Researcher: The target is the C-terminal domain-containing protein of a bacterial Activator of Hsp90 ATPase homologue 1/2-like family member: MTELVQAIAAHQFSAPAERVFDAWLNPADVRAWLSQPIDDNPGFDVRRVETDPRVGGRFTFSDQREQQEAVHWGYYREIDRPATLEFTWFTSEDEEREDSSVVRLTLSPLPQGCEATIVHSMDERYAQWVEQTARGWTMLMRKIDLAVGGE

The starting design is a 90-residue minibinder: SGDLTRESIEEIQELLKRIAKADTAKEMKAAVKEMIEIVEREIRAGNDSPRSQKILFLLRDVYRDPFPFLFGVPHLARVSEILDEMAAEL

Folding the sequences together gives this model.
């Protein structure tokens, strides 16, 4: 019954696939690239980052907003280092109950670095936001690239 | 009822359409700031129902979000739903 729409983003990293993959799971890496500003986008005021990198494991990160801590969480569905990472992503209990927000990262090695593709599947009610979501993932991958590419 | 006026609802709905086509986070946040100012004006005028306050809370959260394209979408979708509910009751 529920129809899904997809936001799709791709990015070429200078770092190898293993390093890029690990940056999604290592709490110190996640905190670093969440916190780092890029262009006119400020970094998150990160409060917590917790990852339980196993299938069924939960991740959580939070940042301080004007009036309260904003919390994001999800569950890992597939962890196949360094090629595939799939996880759910929620900002509210209603989204968790619906359980239709799924992010799939794939990494393909290149002679130098790797190519990443993100497919974020979401409920069709978000259809008008697909292009913005894809741009958001592209910008996020740029932040990760800066964090790992300086190595 | 303390809900937003029809004029304000329509203004915010038009800004949401602008956000859907925005190319940058800066453009998106500029529209969100305009929405916040509208709702703040309404609340100062006495239109401060729980739904009006909820809209303001969600918009402020998006405005402070470093990646509103990614993490702001559920909040903006909820604002749109609340506005539709208010409009249907007028």
């Amino acid at each position: 019954m529920t129809e899904l729409v997809q936001a799709i983003a791709a990015h070429q990293f200078s770092a190898p696939a293993e390093r890029v993959f690990d940056a999604w799971l290592n709490p110190a890496d996640v905190r670093a690239w969440l916190s780092q500003p890029i262009d006119d986008n400020p970094g998150f005021d990160v409060r917590r980052v917790e990852t339980d990198p196993r299938v069924g494991g939960r991740f959580t990160f939070s940042d301080q907003r004007e009036q309260q801590e904003a919390v994001h969480w999800g569950y890992y569905r597939e962890i196949d280092r360094p090629a595939t990472l799939e996880f759910t992503w929620f900002t509210s209990e209603d989204e968790e109950r619906e359980d239709s927000s799924v992010v799939r990262l794939t990494l393909s090695p290149l002679p130098q670095g790797c190519e990443a593709t993100i497919v974020h599947s979401m409920d069709e009610r978000y259809a008008q936001w697909v292009e913005q979501t894809a741009r958001g993932w592209t910008m996020l991958m740029r932040k990760i690239d800066l964090a790992v590419g300086g190595e | 009822s303390g809900d937003l006026t029809r004029e304000s609802i329509e203004e915010i709905q038009e800004l949401l359409k602008r956000i859907a086509k925005a190319d940058t986070a800066k453009e998106m946040k500029a529209a969100v700031k305009e929405m916040i100012e509208i709702v703040e004006r309404e609340i100062r005028a006495g239109n401060d129902s729980p739904r009006s306050q909820k809209i303001l809370f969600l918009l402020r959260d998006v405005y402070r979000d470093p990646f509103p394209f990614l993490f702001g979408v559920p909040h903006l979708a909820r604002v749109s739903e609340i506005l539709d509910e208010m409009a249907a009751e007028l």

Where do they meet?

Modeller: Binder helices 1 and 4 lie against the target helix carrying Trp129. Binder Leu70 and Phe71 reach a hydrophobic patch including target Phe44, Trp89 and Trp137, while acidic binder residues pair with target Arg65 and Arg125. All structures and effects on binding here are computed, not measured. Each variant is compared with its parent, the best design so far.

Researcher: With phenylalanine in place of Lys21, is binding up, down or flat?

Modeller: Predicted flat. The lysine only grazes target Gln132, and the ring only grazes target Arg135.

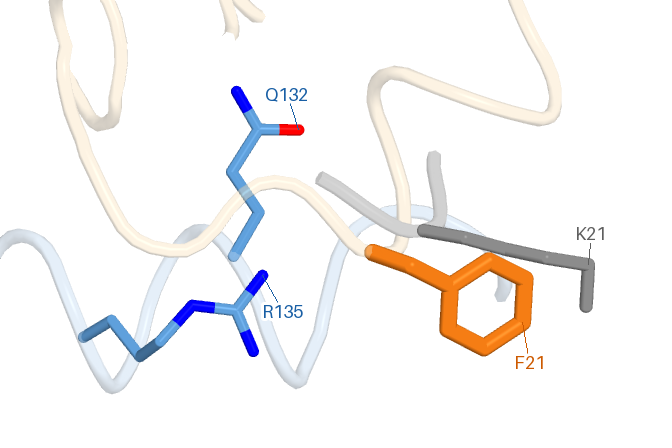
Phenylalanine (orange) in place of Lys21 (gray), with target Gln132 and Arg135 (blue). Throughout, dashed lines are the polar contacts of just the one model drawn; the description keeps to bonds found in a majority of the models.

Researcher: How would you classify leucine in place of Phe57?

Modeller: Computed binding is unchanged. The ring rests against target Gln68, whereas leucine finds no lasting partner, so that packing seems dispensable.

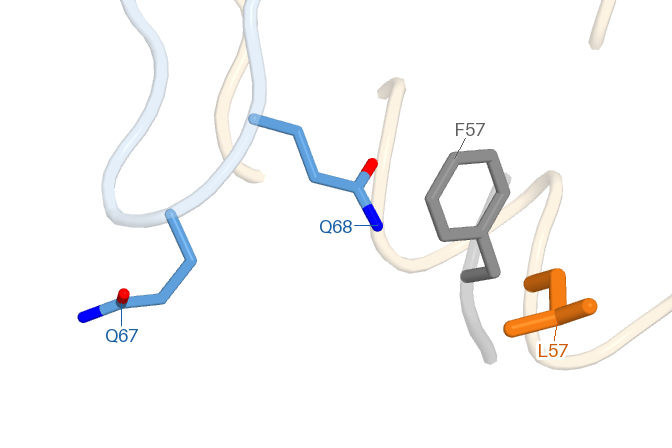
Leucine in place of Phe57, with target Gln67 and Gln68.

Researcher: Are alanine in place of Asp65 and glutamine in place of Leu70 likely to strengthen binding?

Modeller: No, they are predicted neutral. Alanine gives up the salt bridge to target Arg65, and glutamine keeps target Gly136 and Trp137 but loses Leu140. New contacts elsewhere, including binder Met28 against target Gln132, may compensate.

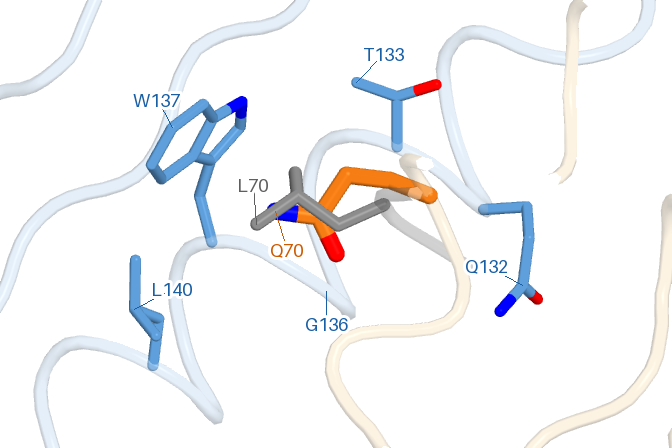
Glutamine in place of Leu70, with target Gly136, Trp137 and Leu140.

Researcher: Would alanine in place of Arg60, with leucine in place of Phe71, mature affinity?

Modeller: No, modelled affinity stays flat. Position 60 has no stable contact either way. Leucine loses target Phe61 but retains Phe44, His72 and Trp89, apparently enough hydrophobic packing.

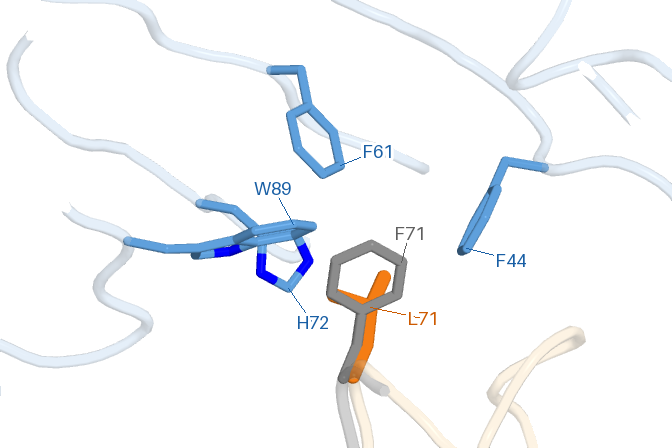
Leucine in place of Phe71, with target Phe44, Phe61, His72 and Trp89.

Researcher: Up, down or flat for leucine in place of Asp23?

Modeller: Flat, by prediction. Both side chains merely brush target Arg135 from a binder loop.

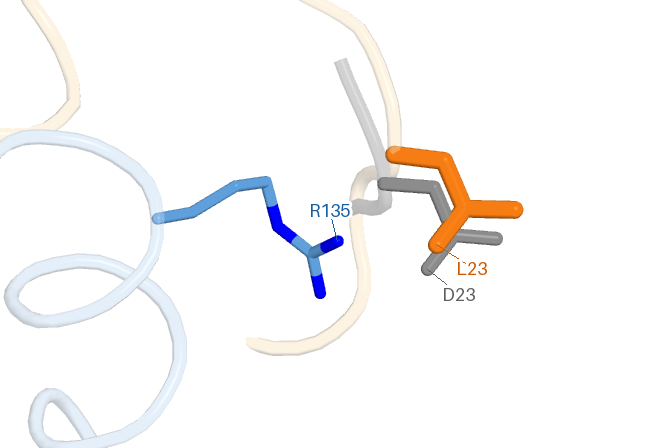
Leucine in place of Asp23, with target Arg135.

Researcher: What is the effect of aspartate in place of Pro66 with valine in place of Leu70?

Modeller: Predicted binding is unchanged. Aspartate shifts along the target loop, keeping Pro42 and exchanging Gly43 and Phe44 for Asn41. The shorter valine retains only target Trp137. The contacts don't explain why these losses are tolerated.

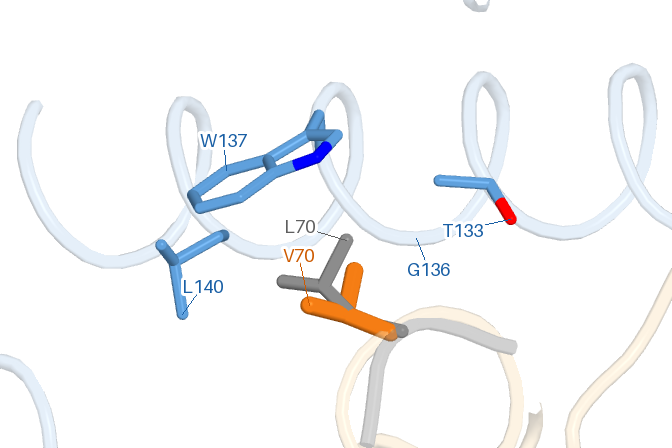
Valine in place of Leu70, with target Gly136, Trp137 and Leu140.

Researcher: Is isoleucine in place of Pro66 likely to strengthen binding?

Modeller: No, it is predicted to weaken it greatly. Proline nestles against target Pro42, Gly43 and Phe44, but this variant cannot be placed reliably. A bulky, beta-branched residue may distort the binder loop, though that is inference.

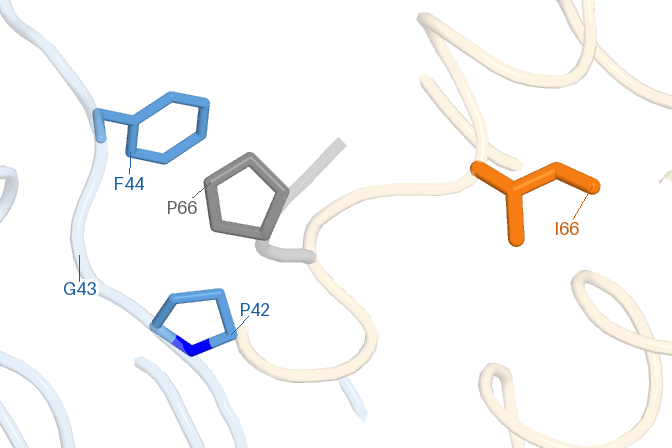
Isoleucine in place of Pro66, overlaid on the parent's pose, with target Pro42, Gly43 and Phe44.

Researcher: Would valine in place of Ala77 count as affinity-maturing?

Modeller: Yes, predicted affinity rises. Alanine, on helix 4, touches only target Tyr126, while valine also reaches Arg125 and Trp129. Its two extra methyl groups probably fill spare room. This becomes the parent.

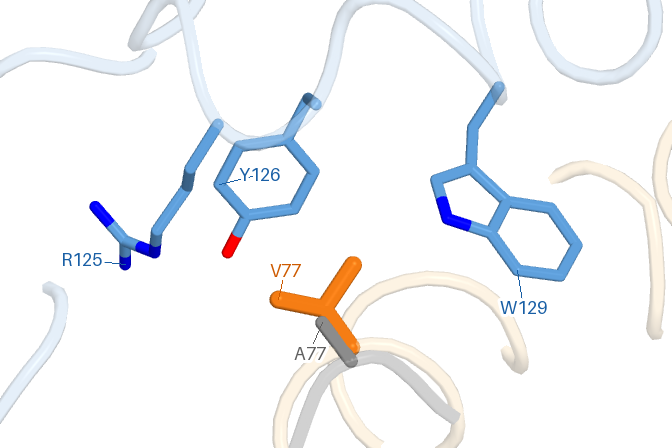
Valine in place of Ala77, with target Arg125, Tyr126 and Trp129.

Researcher: Which way does binding go with threonine in place of Ala20 and glutamate in place of Lys21?

Modeller: It is computed to stay flat. Position 20 trades a backbone hydrogen bond to target Gln132 for packing against Trp129, and position 21 remains peripheral. This parent's salt bridge between binder Asp23 and target Arg135 also goes.

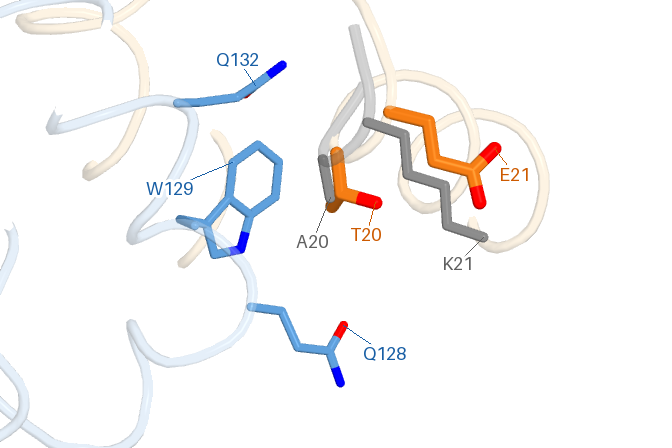
Threonine in place of Ala20 and glutamate in place of Lys21, with target Gln128, Trp129 and Gln132.

Researcher: How would you classify lysine in place of Arg64 plus arginine in place of Leu70?

Modeller: Predicted binding is decreased. Lysine preserves the salt bridge to target Glu66, but arginine abandons target Trp89, Gly136 and Trp137 for His120. A charge in that hydrophobic patch is the likelier cause, although neither mutation appears alone.

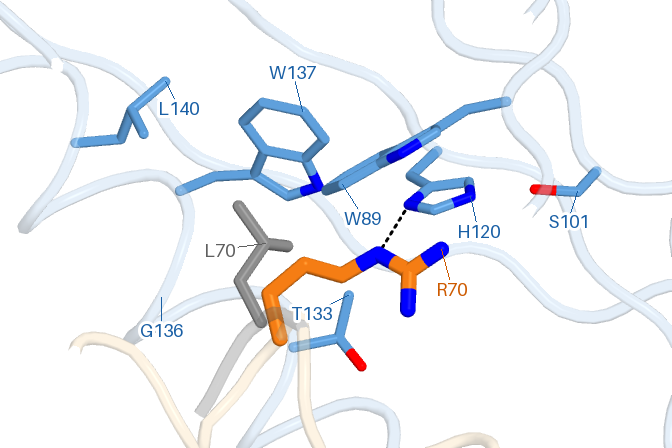
Arginine in place of Leu70, with target Trp89, His120, Gly136 and Trp137.

Researcher: Should leucine in place of Phe57, with threonine in place of Pro66, strengthen binding?

Modeller: No, it is expected to weaken. Leucine loses target Gln68, threonine loses target Phe44, and binder Asp61 loses its salt bridge to target Arg65. Since the leucine alone is neutral in the starting design, suspicion falls on threonine, beta-branched like isoleucine.

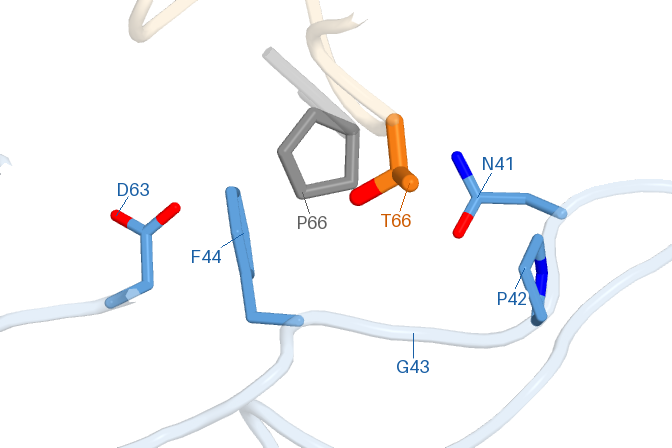
Threonine in place of Pro66, with target Asn41, Pro42, Gly43 and Phe44.

Researcher: Does lysine in place of Pro74 mature affinity?

Modeller: No, computed affinity stays level. Proline leans on target Glu95; lysine adds a salt bridge there and hydrogen bonds to target Ser101 and the Trp89 backbone. Binder Val73 and Val77 lose some packing, however, which may cancel the gain.

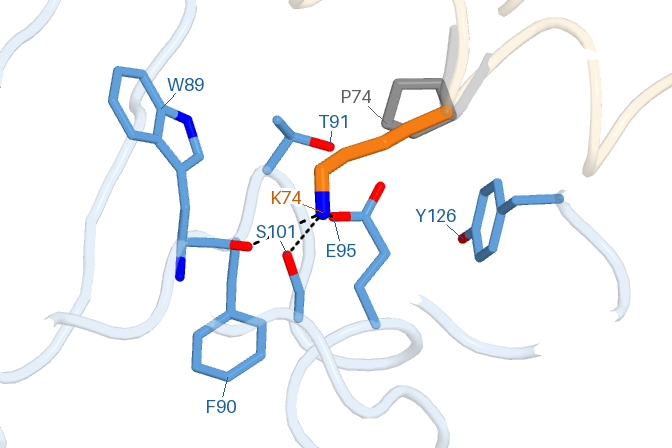
Lysine in place of Pro74, with target Trp89, Thr91, Glu95 and Ser101.

Researcher: Glutamate in place of Asp23 and glutamine in place of Phe69: up, down or flat?

Modeller: Up, by a large predicted margin. Phenylalanine lies against target Gln132, whereas glutamine hydrogen-bonds to target Asn41 and touches Met139. Glutamate loses the aspartate's salt bridge to target Arg135, while binder Leu70 gains target Leu140. An amide may suit the partly polar surroundings of position 69, but the credit cannot be divided. Both mutations join Val77 in the parent.

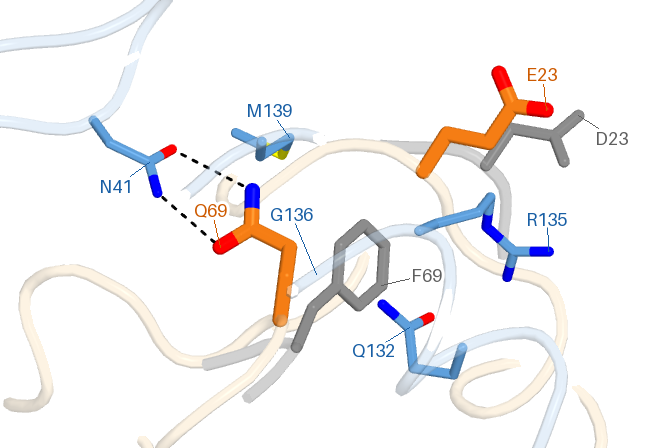
Glutamine in place of Phe69 and glutamate in place of Asp23, with target Asn41, Gln132, Arg135 and Met139.

Researcher: Is binding increased, decreased or unchanged by phenylalanine in place of Leu70 and arginine in place of Glu81?

Modeller: Sharply decreased, in the prediction. Phenylalanine keeps most of leucine's partners, losing target Leu140. Arginine pairs with target Glu98, but replaces a salt bridge to target Arg125 with a nearby like charge. Repulsion is plausible, though the larger ring could contribute.

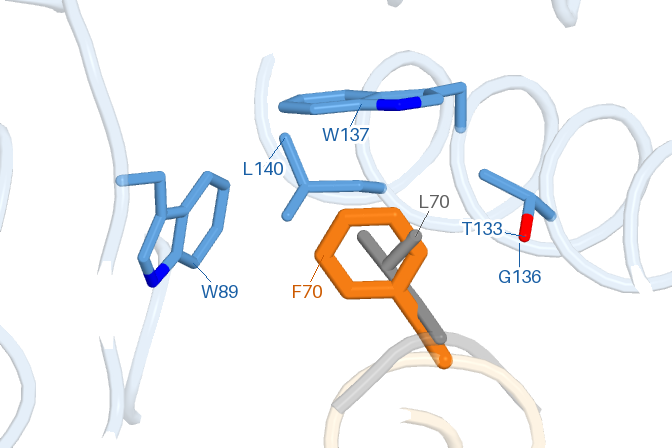
Phenylalanine in place of Leu70, with target Trp89, Gly136, Trp137 and Leu140.

Researcher: Are alanine in place of Ile19 and asparagine in place of Phe67 likely to strengthen binding?

Modeller: Yes, that is the prediction. Asparagine gives up the ring's contacts with target Met139, Leu140 and Lys143, keeps Phe44 and hydrogen-bonds to the Gly136 backbone. Alanine still touches target Trp129, now joined by binder Met28, perhaps because the smaller side chain lets the helices settle closer. Binder Gln69 moves from target Asn41 and Met139 to Gln132 and its neighbours. Either mutation could be responsible, and both are kept.

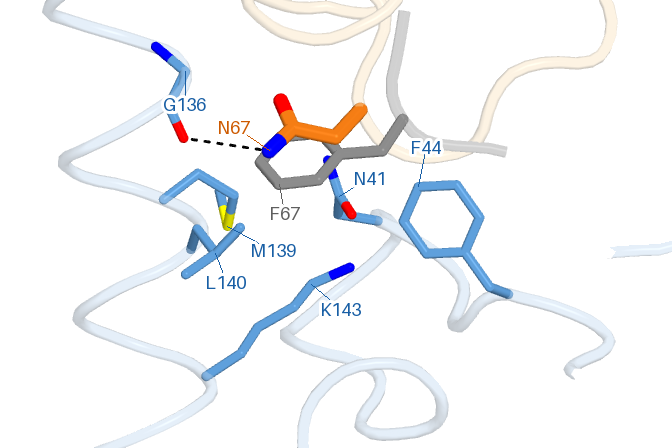
Asparagine in place of Phe67, with target Phe44, Gly136, Met139, Leu140 and Lys143.

Researcher: Which design is best overall?

Modeller: The one carrying Ala19, Glu23, Asn67, Gln69 and Val77, predicted to bind far better than the start through a confidently modelled interface: SGDLTRESIEEIQELLKRAAKAETAKEMKAAVKEMIEIVEREIRAGNDSPRSQKILFLLRDVYRDPNPQLFGVPHLVRVSEILDEMAAEL

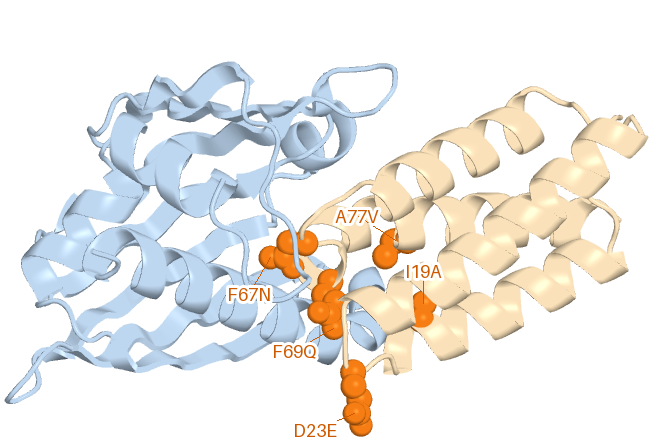
The final complex, with the target pale blue, the binder pale orange and side chains that differ from the start as orange spheres.

Researcher: What does this target want from a binder?

Modeller: The predictions favor a hydrophobic centre with polar neighbours. Binder Leu70 and Phe71 cover the patch around target Trp89, with some latitude in size. Binder Leu16, Ala19, Met28, Val73, Leu76 and Val77 surround target Trp129, and valine is preferred to alanine at 77. Hydrogen-bonding amides appear to suit binder positions 67 and 69, although each arrives with a second mutation. Around the rim, the best design keeps binder Glu81 opposite target Arg125, and binder Asp61 and Asp65 opposite target Arg65.

The predictions argue against beta-branched residues at binder position 66, where proline or aspartate serves, and, less certainly, against arginine at 70 or 81. Hydrophobic replacements at the peripheral positions 21 and 23 bring no expected gain.